# Minibinder design against a Bacteroidales aspartyl protease family protein

A phenylalanine on a β-strand is the most distinctive residue of this site, which lies on an aspartyl protease family protein from Bacteroidales. Around it are charged side chains and loops carrying prolines and aspartates. The binder is a helical miniprotein of 86 residues.

Target sequence: MKIHALARRYPTLVNRIESAAVIINPDTHDELATNGIWDTGATNSVITKKAAQKLKLPIREFTDVHGVGGLIPDVPVYLVDIRLNNENIVVRARVTECEDLSIDGQIDMLIGMNIIRQGDFAISNYEGKTTMTFRVPSLSCIDYVKEIEDNNRFFKIHEINVRNHVTDKCGCGSGKLYKNCHGSGIYNPQE

Starting binder: SEEEEEEEEERVELFGEMLEQALKQMEREPEMYESLLKALVNRFFQLYGRFKSPELKERLLEVFVAFLGAAREIERREKEEEEEEQ

Predicted complex (target, then binder):
């Protein structure tokens, strides 16, 4: 099984995640290069009406869309292929129509959960730099609560073992604690 | 209920507007005729099945039947224009 991945690496913290995308008419193979916004809060992915018109996409269905301002009835639905990187991730998806996604018209797509759930999606903000990455297929479960719990259990076990060892009385019969006798050179919490 | 009938009445009006836009698209882009017609037939039956007011179901049907007649006329006119260009 081939593993495909993409990443977007920002030099700063950002307030939305964008990446290059190519919208492809599955019947004609015509392409529209654009930028997509990644949105885990969107159930469905979206394209602009302008993008649908440029690609001459036939309407496949109509559906109601639940937006922030309430129900939006009778929204066109298209079928598209989407290339999410330099040709390694191509996803077929149903997308709904919207009017606009950006002021400058360079964003024609919103990448929602119907695409995101096909793989592993992560965002990190290490050292003041936002990085997004996405991998298909899904290969692992990322759970920081479990990671922290496992790490805490590991260090608590080592702390208990070291504490019991260094606070145990030395077997030499001096009456001193092990850490103050034969164990004085062994215990080093910085190691 | 009165709120449900008000919603259904608004949906009939919006559906009519959508059908008018569809007729314009069929004239502008004749290659989209079949896919758009199929999508609208399916949408009509979805809406018709959800409506509870018999009066509003009838109005929805009337609007859709008028659309079908207009769409058929657009298709017929496009066929005649093709033959004249031969």
């Amino acid at each position: 099984m081939k593993i495909h991945a993409l990443a977007r690496r920002y030099p700063t913290l950002v307030n939305r995640i964008e990446s290059a995308a190519v919208i492809i008419n599955p019947d004609t193979h015509d392409e529209l290069a654009t930028n997509g916004i990644w949105d885990t809060g969107a159930t469905n992915s979206v394209i602009t009406k302008k993008a649908a018109q440029k690609l001459k996409l036939p309407i496949r269905e109509f559906t109601d869309v639940h937006g922030v301002g309430g129900l939006i009835p009778d929204v066109p639905v298209y079928l598209v292929d989407i290339r999410l990187n330099n040709e390694n991730i191509v996803v077929r998806a149903r997308v709904t129509e919207c009017e606009d996604l950006s002021i400058d018209g360079q964003i024609d797509m919103l990448i929602g959960m119907n695409i995101i759930r096909q793989g592993d999606f992560a965002i990190s903000n290490y050292e003041g730099k936002t990085t997004m990455t996405f991998r298909v297929p899904s290969l692992s479960c990322i759970d920081y609560v479990k990671e922290i719990e496992d790490n805490n259990r590991f260090f608590k076990i080592h702390e208990i073992n070291v504490r019991n060892h260094v606070t145990d009385k030395c077997g030499c019969g001096s009456g001193k604690l092990y850490k103050n006798c034969h164990g004085s050179g062994i215990y080093n919490p910085q190691e | 209920s009165e709120e449900e009938e008000e919603e259904e009445e608004e949906r009939v009006e919006l559906f009519g507007e959508m059908l008018e836009q569809a007729l314009k698209q069929m004239e502008r882009e004749p290659e989209m005729y079949e896919s758009l017609l199929k999508a609208l037939v399916n949408r009509f039956f979805q809406l018709y099945g959800r409506f509870k007011s018999p009066e509003l179901k009838e109005r929805l049907l009337e609007v859709f039947v008028a659309f079908l007649g207009a769409a058929r006329e657009i298709e017929r006119r496009e066929k005649e224009e093709e033959e004249e260009e031969q």

All structures and binding effects described here, however plausible, are computed and not measured.

In the starting model, binder residues M18, L36, A39, L40 and R43 gather around the phenylalanine, target F62. Binder R11 and R43 form salt bridges with target D64 and D74, and binder R50 pairs with D64. In a binder loop, M32 rests against target K56, L57 and P58. Each mutant is built on the current lead, the best design so far, and compared with it.

## L14D + A39G

The predicted effect of L14D + A39G on binding is strongly unfavorable. In the starting design, binder L14 on helix 1 grazes target P73, and binder A39 on helix 2 lies against target F62. The mutant cannot be placed on the target with confidence, so its contacts are unknown. Aspartate may be repelled by nearby target D74, while glycine removes a packing methyl group and tends to loosen a helix. Either could be responsible.

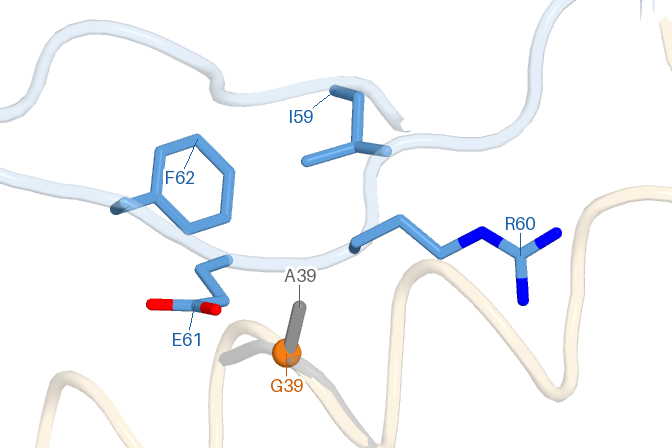
A39G overlaid on the earlier design's pose near target I59, R60, E61 and F62, with the old side chain gray, the new one orange and target residues blue. The close-ups each come from a single predicted structure, whose polar contacts are dashed; the discussion ignores those that don't recur across predictions.

## L14H + M18T

L14H + M18T is predicted to be favorable for binding. Binder H14 packs against target P73, which leucine only brushes. One turn along helix 1, T18 keeps methionine's contacts with target F62 and D74 and adds a hydrogen bond to D74. Binder L36 loses its contact with F62.

Threonine offers both a methyl group and a hydroxyl, which plausibly suits a spot between an aromatic ring and a carboxylate, although the gain cannot be assigned to one replacement. Both are carried forward in the current lead.

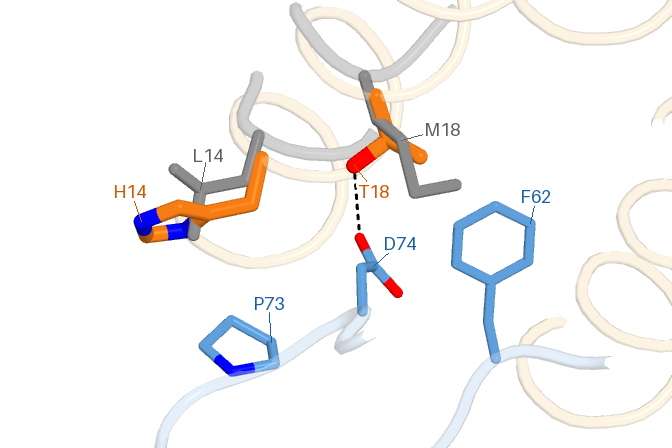
M18T and L14H with target F62, P73 and D74.

## L40I + L47V

For the L40I + L47V mutant, modelled binding deteriorates sharply. Binder I40 still meets target F62, as leucine does, but V47 gives up the faint touch that L47 makes on target D74. Other losses follow: the hydrogen bond from binder T18 to D74, the packing of binder A39 on target E61, and the salt bridge from binder R50 to target D64. Two new β-branched side chains may shift how helix 2 sits. The current lead stays.

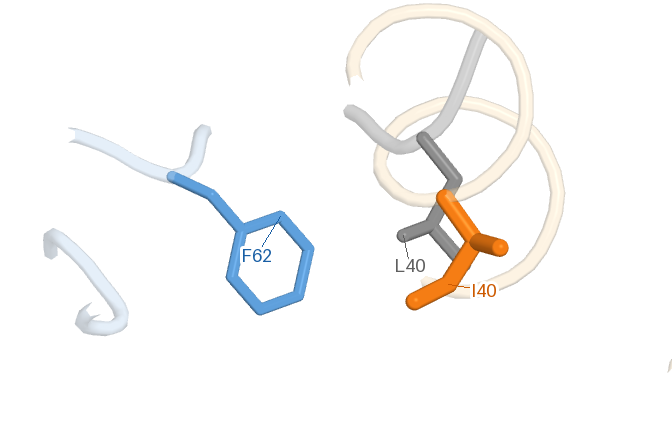
L40I beside target F62.

## H14F + F15K + A39I

With H14F + F15K + A39I, binding drops steeply, per the model, and no reliable complex emerges. In the current lead, binder H14 rests on target P73, F15 skims target D74, and A39 fits against target E61 and F62. Isoleucine may be too large for the alanine's space. Lysine could in principle pair with D74, but it displaces an aromatic ring that may support the binder's fold. The three effects cannot be separated.

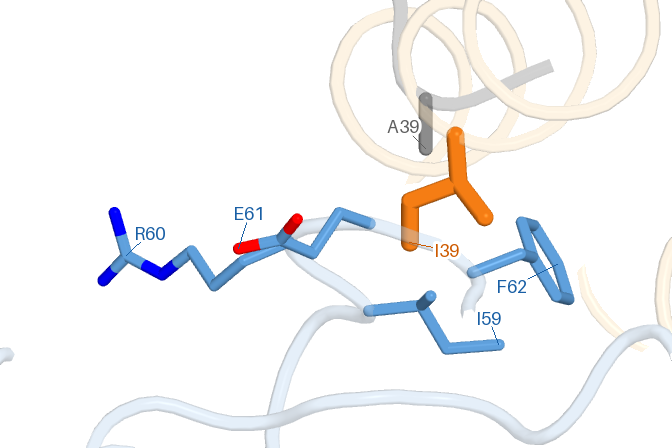
A39I superimposed on the earlier design's pose, with target I59, R60, E61 and F62.

## H14I + A39V + R50Y

The H14I + A39V + R50Y mutant is expected to associate far less readily than the current lead, and its position on the target is uncertain. Binder position 14 trades the ring that lies on target P73 for a branched aliphatic group, and position 39 grows toward the target strand. Tyrosine lacks the charge behind the salt bridge from binder R50 to target D64. Any of these could contribute.

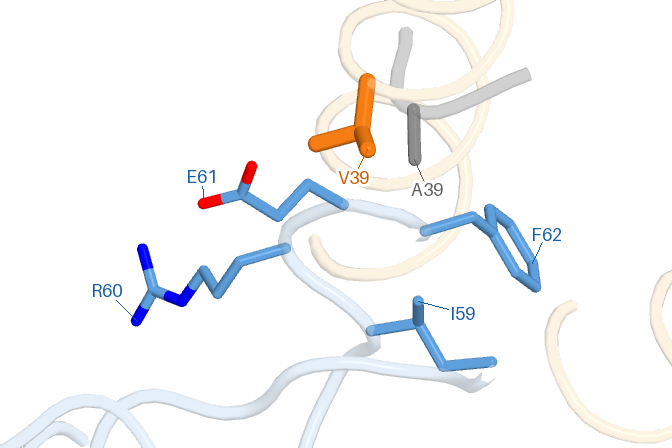
A39V laid onto the earlier design's pose, facing target I59, R60, E61 and F62.

## R11K + A39Y

The R11K + A39Y mutant will presumably bind much more weakly than the current lead. It yields no trustworthy binding mode. Binder R11 on helix 1 pairs with target D64 and lies against P73; lysine keeps the charge but lacks the flat guanidinium group and its several hydrogen-bond donors. Tyrosine brings a large ring to where binder A39 meets target E61 and F62, so crowding is also a reasonable suspect.

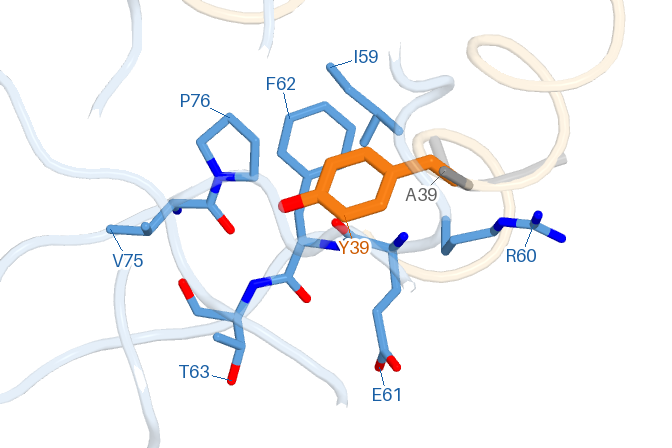
A39Y overlaid on the earlier design's pose, with target I59 through T63, V75 and P76.

## F15M + L40F + R43E

The computed effect of F15M + L40F + R43E is very unfavorable, with no dependable placement on the target. In the current lead, binder R43 on helix 2 lies along target F62 and T63 and forms salt bridges with D64 and D74. Glutamate would face those aspartates with a like charge, making repulsion a likely factor. The mutant also enlarges binder L40, which touches F62, and removes the ring of F15 near D74, so the charge reversal may not act alone.

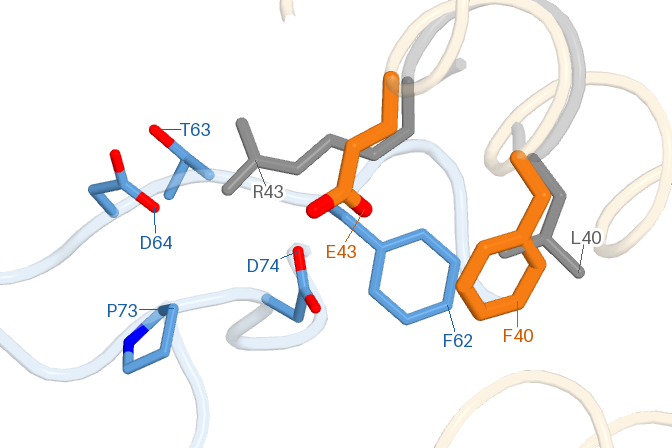
R43E and L40F superimposed on the earlier design's pose, with target F62, T63, D64, P73 and D74.

## M32H + R43H + E81R

M32H + R43H + E81R is favorable for binding in the model. Binder H43 gives up arginine's salt bridges but still packs against target F62 and T63. It also packs against D74 and hydrogen-bonds to both D74 and the F62 backbone. A compact polar ring thus appears able to stand in for a positive charge here.

In the binder loop, H32 touches target P58, whereas methionine reaches both K56 and P58. Position 81 on helix 3 has no lasting target contact as either residue. Meanwhile, binder S35 gains a hydrogen bond to the backbone of target I59, and binder L36 returns to F62. All three replacements enter the current lead, their separate contributions unknown.

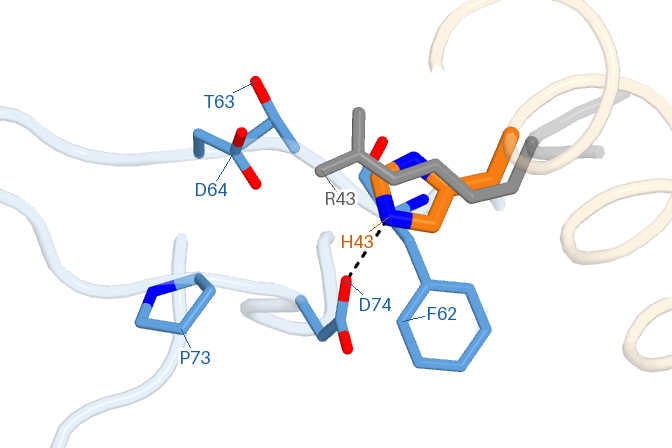
R43H among target F62, T63, D64, P73 and D74.

## E17R + S35T

For the E17R + S35T mutant, binding probably improves, according to the prediction. On helix 2, binder position 35 exchanges serine's hydrogen bond to the target I59 backbone for threonine's packing against target P58 and R60. The added methyl group may suit the proline ring and the nonpolar parts of the arginine. Binder H43 loses contact with target T63.

Neither E17 nor R17 on helix 1 touches the target consistently, though an indirect effect of the charge change remains possible. This mutant becomes the current lead.

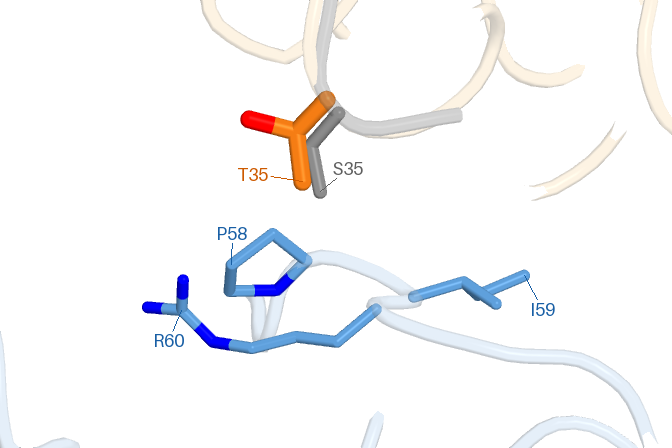
S35T next to target P58, I59 and R60.

## E29G + L40F + R50Y

With E29G + L40F + R50Y, modelled binding falls by a wide margin, and the complex is too uncertain to read. Glycine removes a slight contact between binder loop residue E29 and target K56. Phenylalanine adds bulk where binder L40 meets target F62, and tyrosine cannot keep the R50 salt bridge to target D64. L40F and R50Y each appear in an earlier mutant that fares poorly, which casts suspicion on both without isolating either.

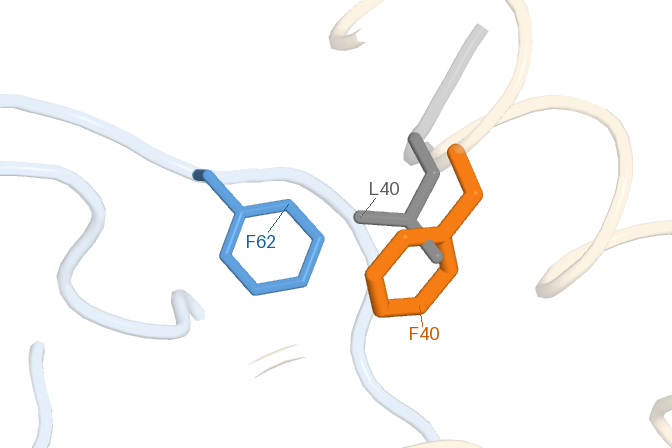
L40F alongside target F62.

## R11Q + L40N

The R11Q + L40N mutant is predicted to associate much less readily than the current lead, and it finds no convincing position on the target. In the current lead, binder R11 forms salt bridges with target D64 and D74 and rests on P73. Neutral glutamine cannot supply that ion pairing. Asparagine puts a short polar group where binder L40 packs against target F62, probably a poor match for the ring.

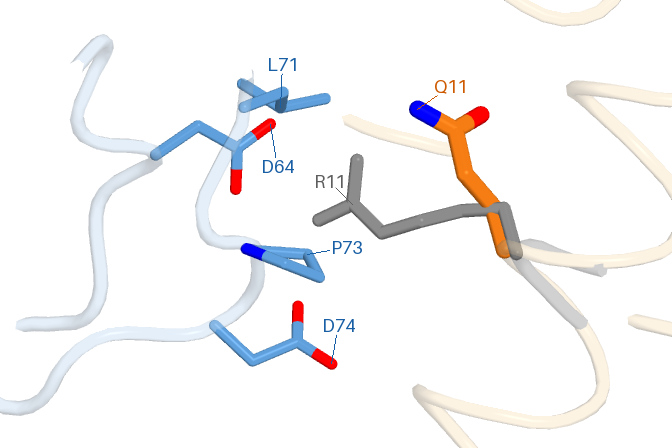
R11Q laid onto the earlier design's pose, with target D64, L71, P73 and D74.

## R11K + A39V

The R11K + A39V mutant is expected to show far weaker binding than the current lead, and no credible complex forms in the model. Both replacements are chemically modest. However, binder A39 in the current lead touches target R60, E61 and F62, and may have little room for extra methyl groups. Lysine may also fail to span target D64 and D74 as binder R11 does.

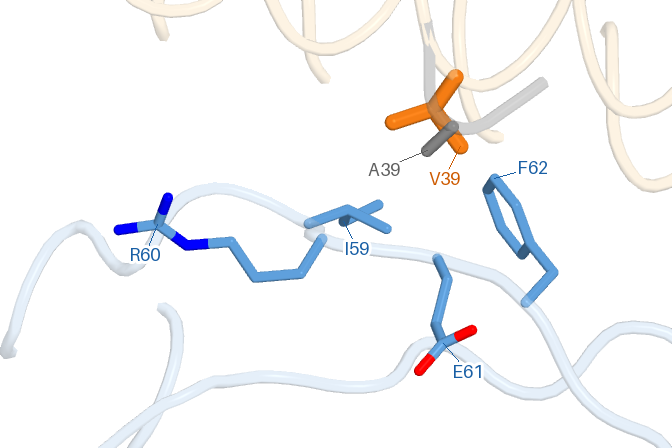
A39V against target I59, R60, E61 and F62.

## T18L + H43R

T18L + H43R has essentially no effect on predicted binding. Binder L18 keeps the packing against target F62 and D74 but loses threonine's hydrogen bond. Binder R43 trades histidine's hydrogen bond to D74 for salt bridges with D64 and D74, and touches T63 as well as F62. Binder A39 loses contact with target E61.

The two replacements may offset each other, or each may be nearly neutral. The current lead is retained.

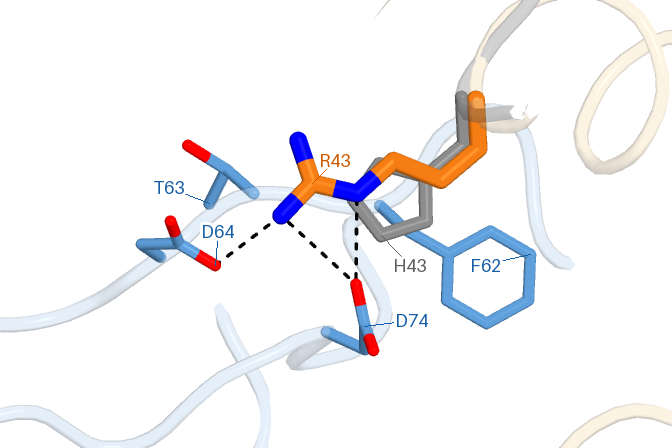
H43R with target F62, T63, D64 and D74.

## H14N + L36W

H14N + L36W is computed to be highly unfavorable for binding, leaving the binder's placement unresolved. In the current lead, binder H14 packs against target P73 and D74 and hydrogen-bonds to D74. Asparagine can donate a hydrogen bond, but it is shorter and has no ring to lay against proline. On helix 2, tryptophan may overfill the space that binder L36 occupies beside target I59 and F62.

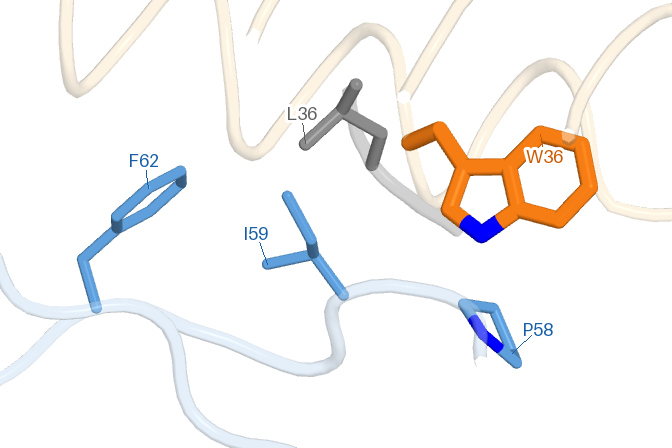
L36W near target P58, I59 and F62.

## T35S + A39V + L40I

For the T35S + A39V + L40I mutant, predicted binding deteriorates greatly. Binder S35 only brushes target P58, whereas threonine packs against P58 and R60. Binder V39 adds target I59 to alanine's contacts with R60, E61 and F62. I40 stays on F62, and binder H43 gains packing against target D74.

Against those additions, binder H14 loses its hydrogen bond to D74, L36 leaves F62, and R50 loses its salt bridge with target D64. Valine and isoleucine may nudge helix 2 out of position, so that local gains cost interactions elsewhere. The current lead stands.

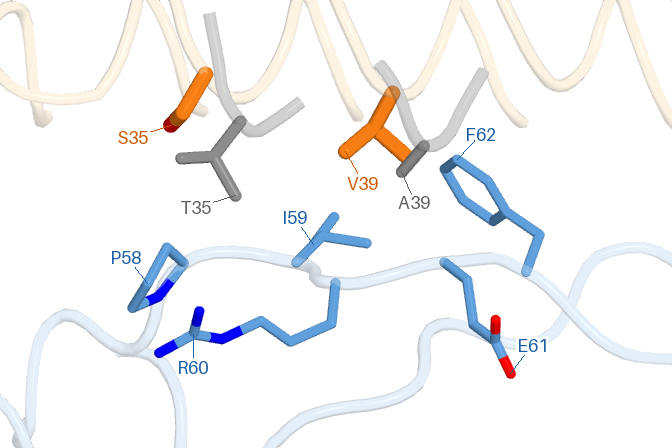
A39V and T35S along target P58, I59, R60, E61 and F62.

## Final design

The overall best design carries L14H + E17R + M18T + M32H + S35T + R43H + E81R. It is predicted to bind far better than the start, and its interface is modelled with confidence.

Final binder: SEEEEEEEEERVEHFGRTLEQALKQMEREPEHYETLLKALVNHFFQLYGRFKSPELKERLLEVFVAFLGAAREIERREKEREEEEQ

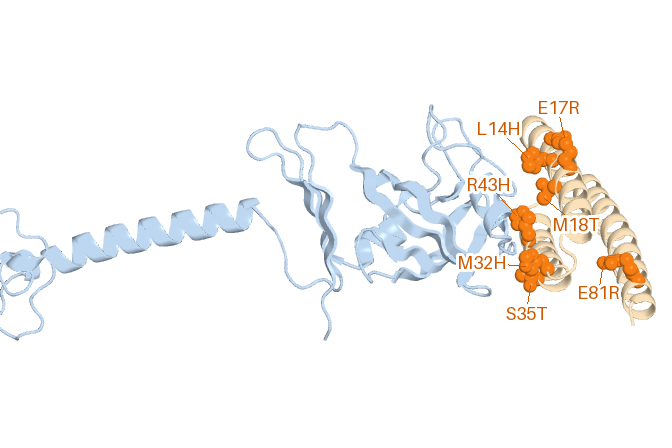
The whole final complex, with the target pale blue, the binder pale orange and side chains that differ from the start as orange spheres.

## What the target wants from a binder

The predictions favor a close-fitting surface around target F62, formed by binder T18, L36, A39, L40 and H43. Alanine at 39 and leucine at 36 and 40 look safest. Every mutant that alters one of these three fares much worse, although always with other replacements present.

For target D64 and D74, the models favor arginine at binder positions 11 and 50, with hydrogen-bonding side chains at 14, 18 and 43. Histidine at 14 also covers target P73. Positions 18 and 43 allow some freedom, since leucine with arginine does about as well as threonine with histidine. At the other end of the site, binder H32 lies against target K56 and P58, and T35 against P58 and R60. R17 and R81 make no persistent contact, and their value is unclear.

The predictions argue against acidic side chains facing the aspartates, against giving up R11 or R50, and against glycine or added bulk at 39. They also disfavor large aromatic rings at 36 or 40, and polar or β-branched residues at 40.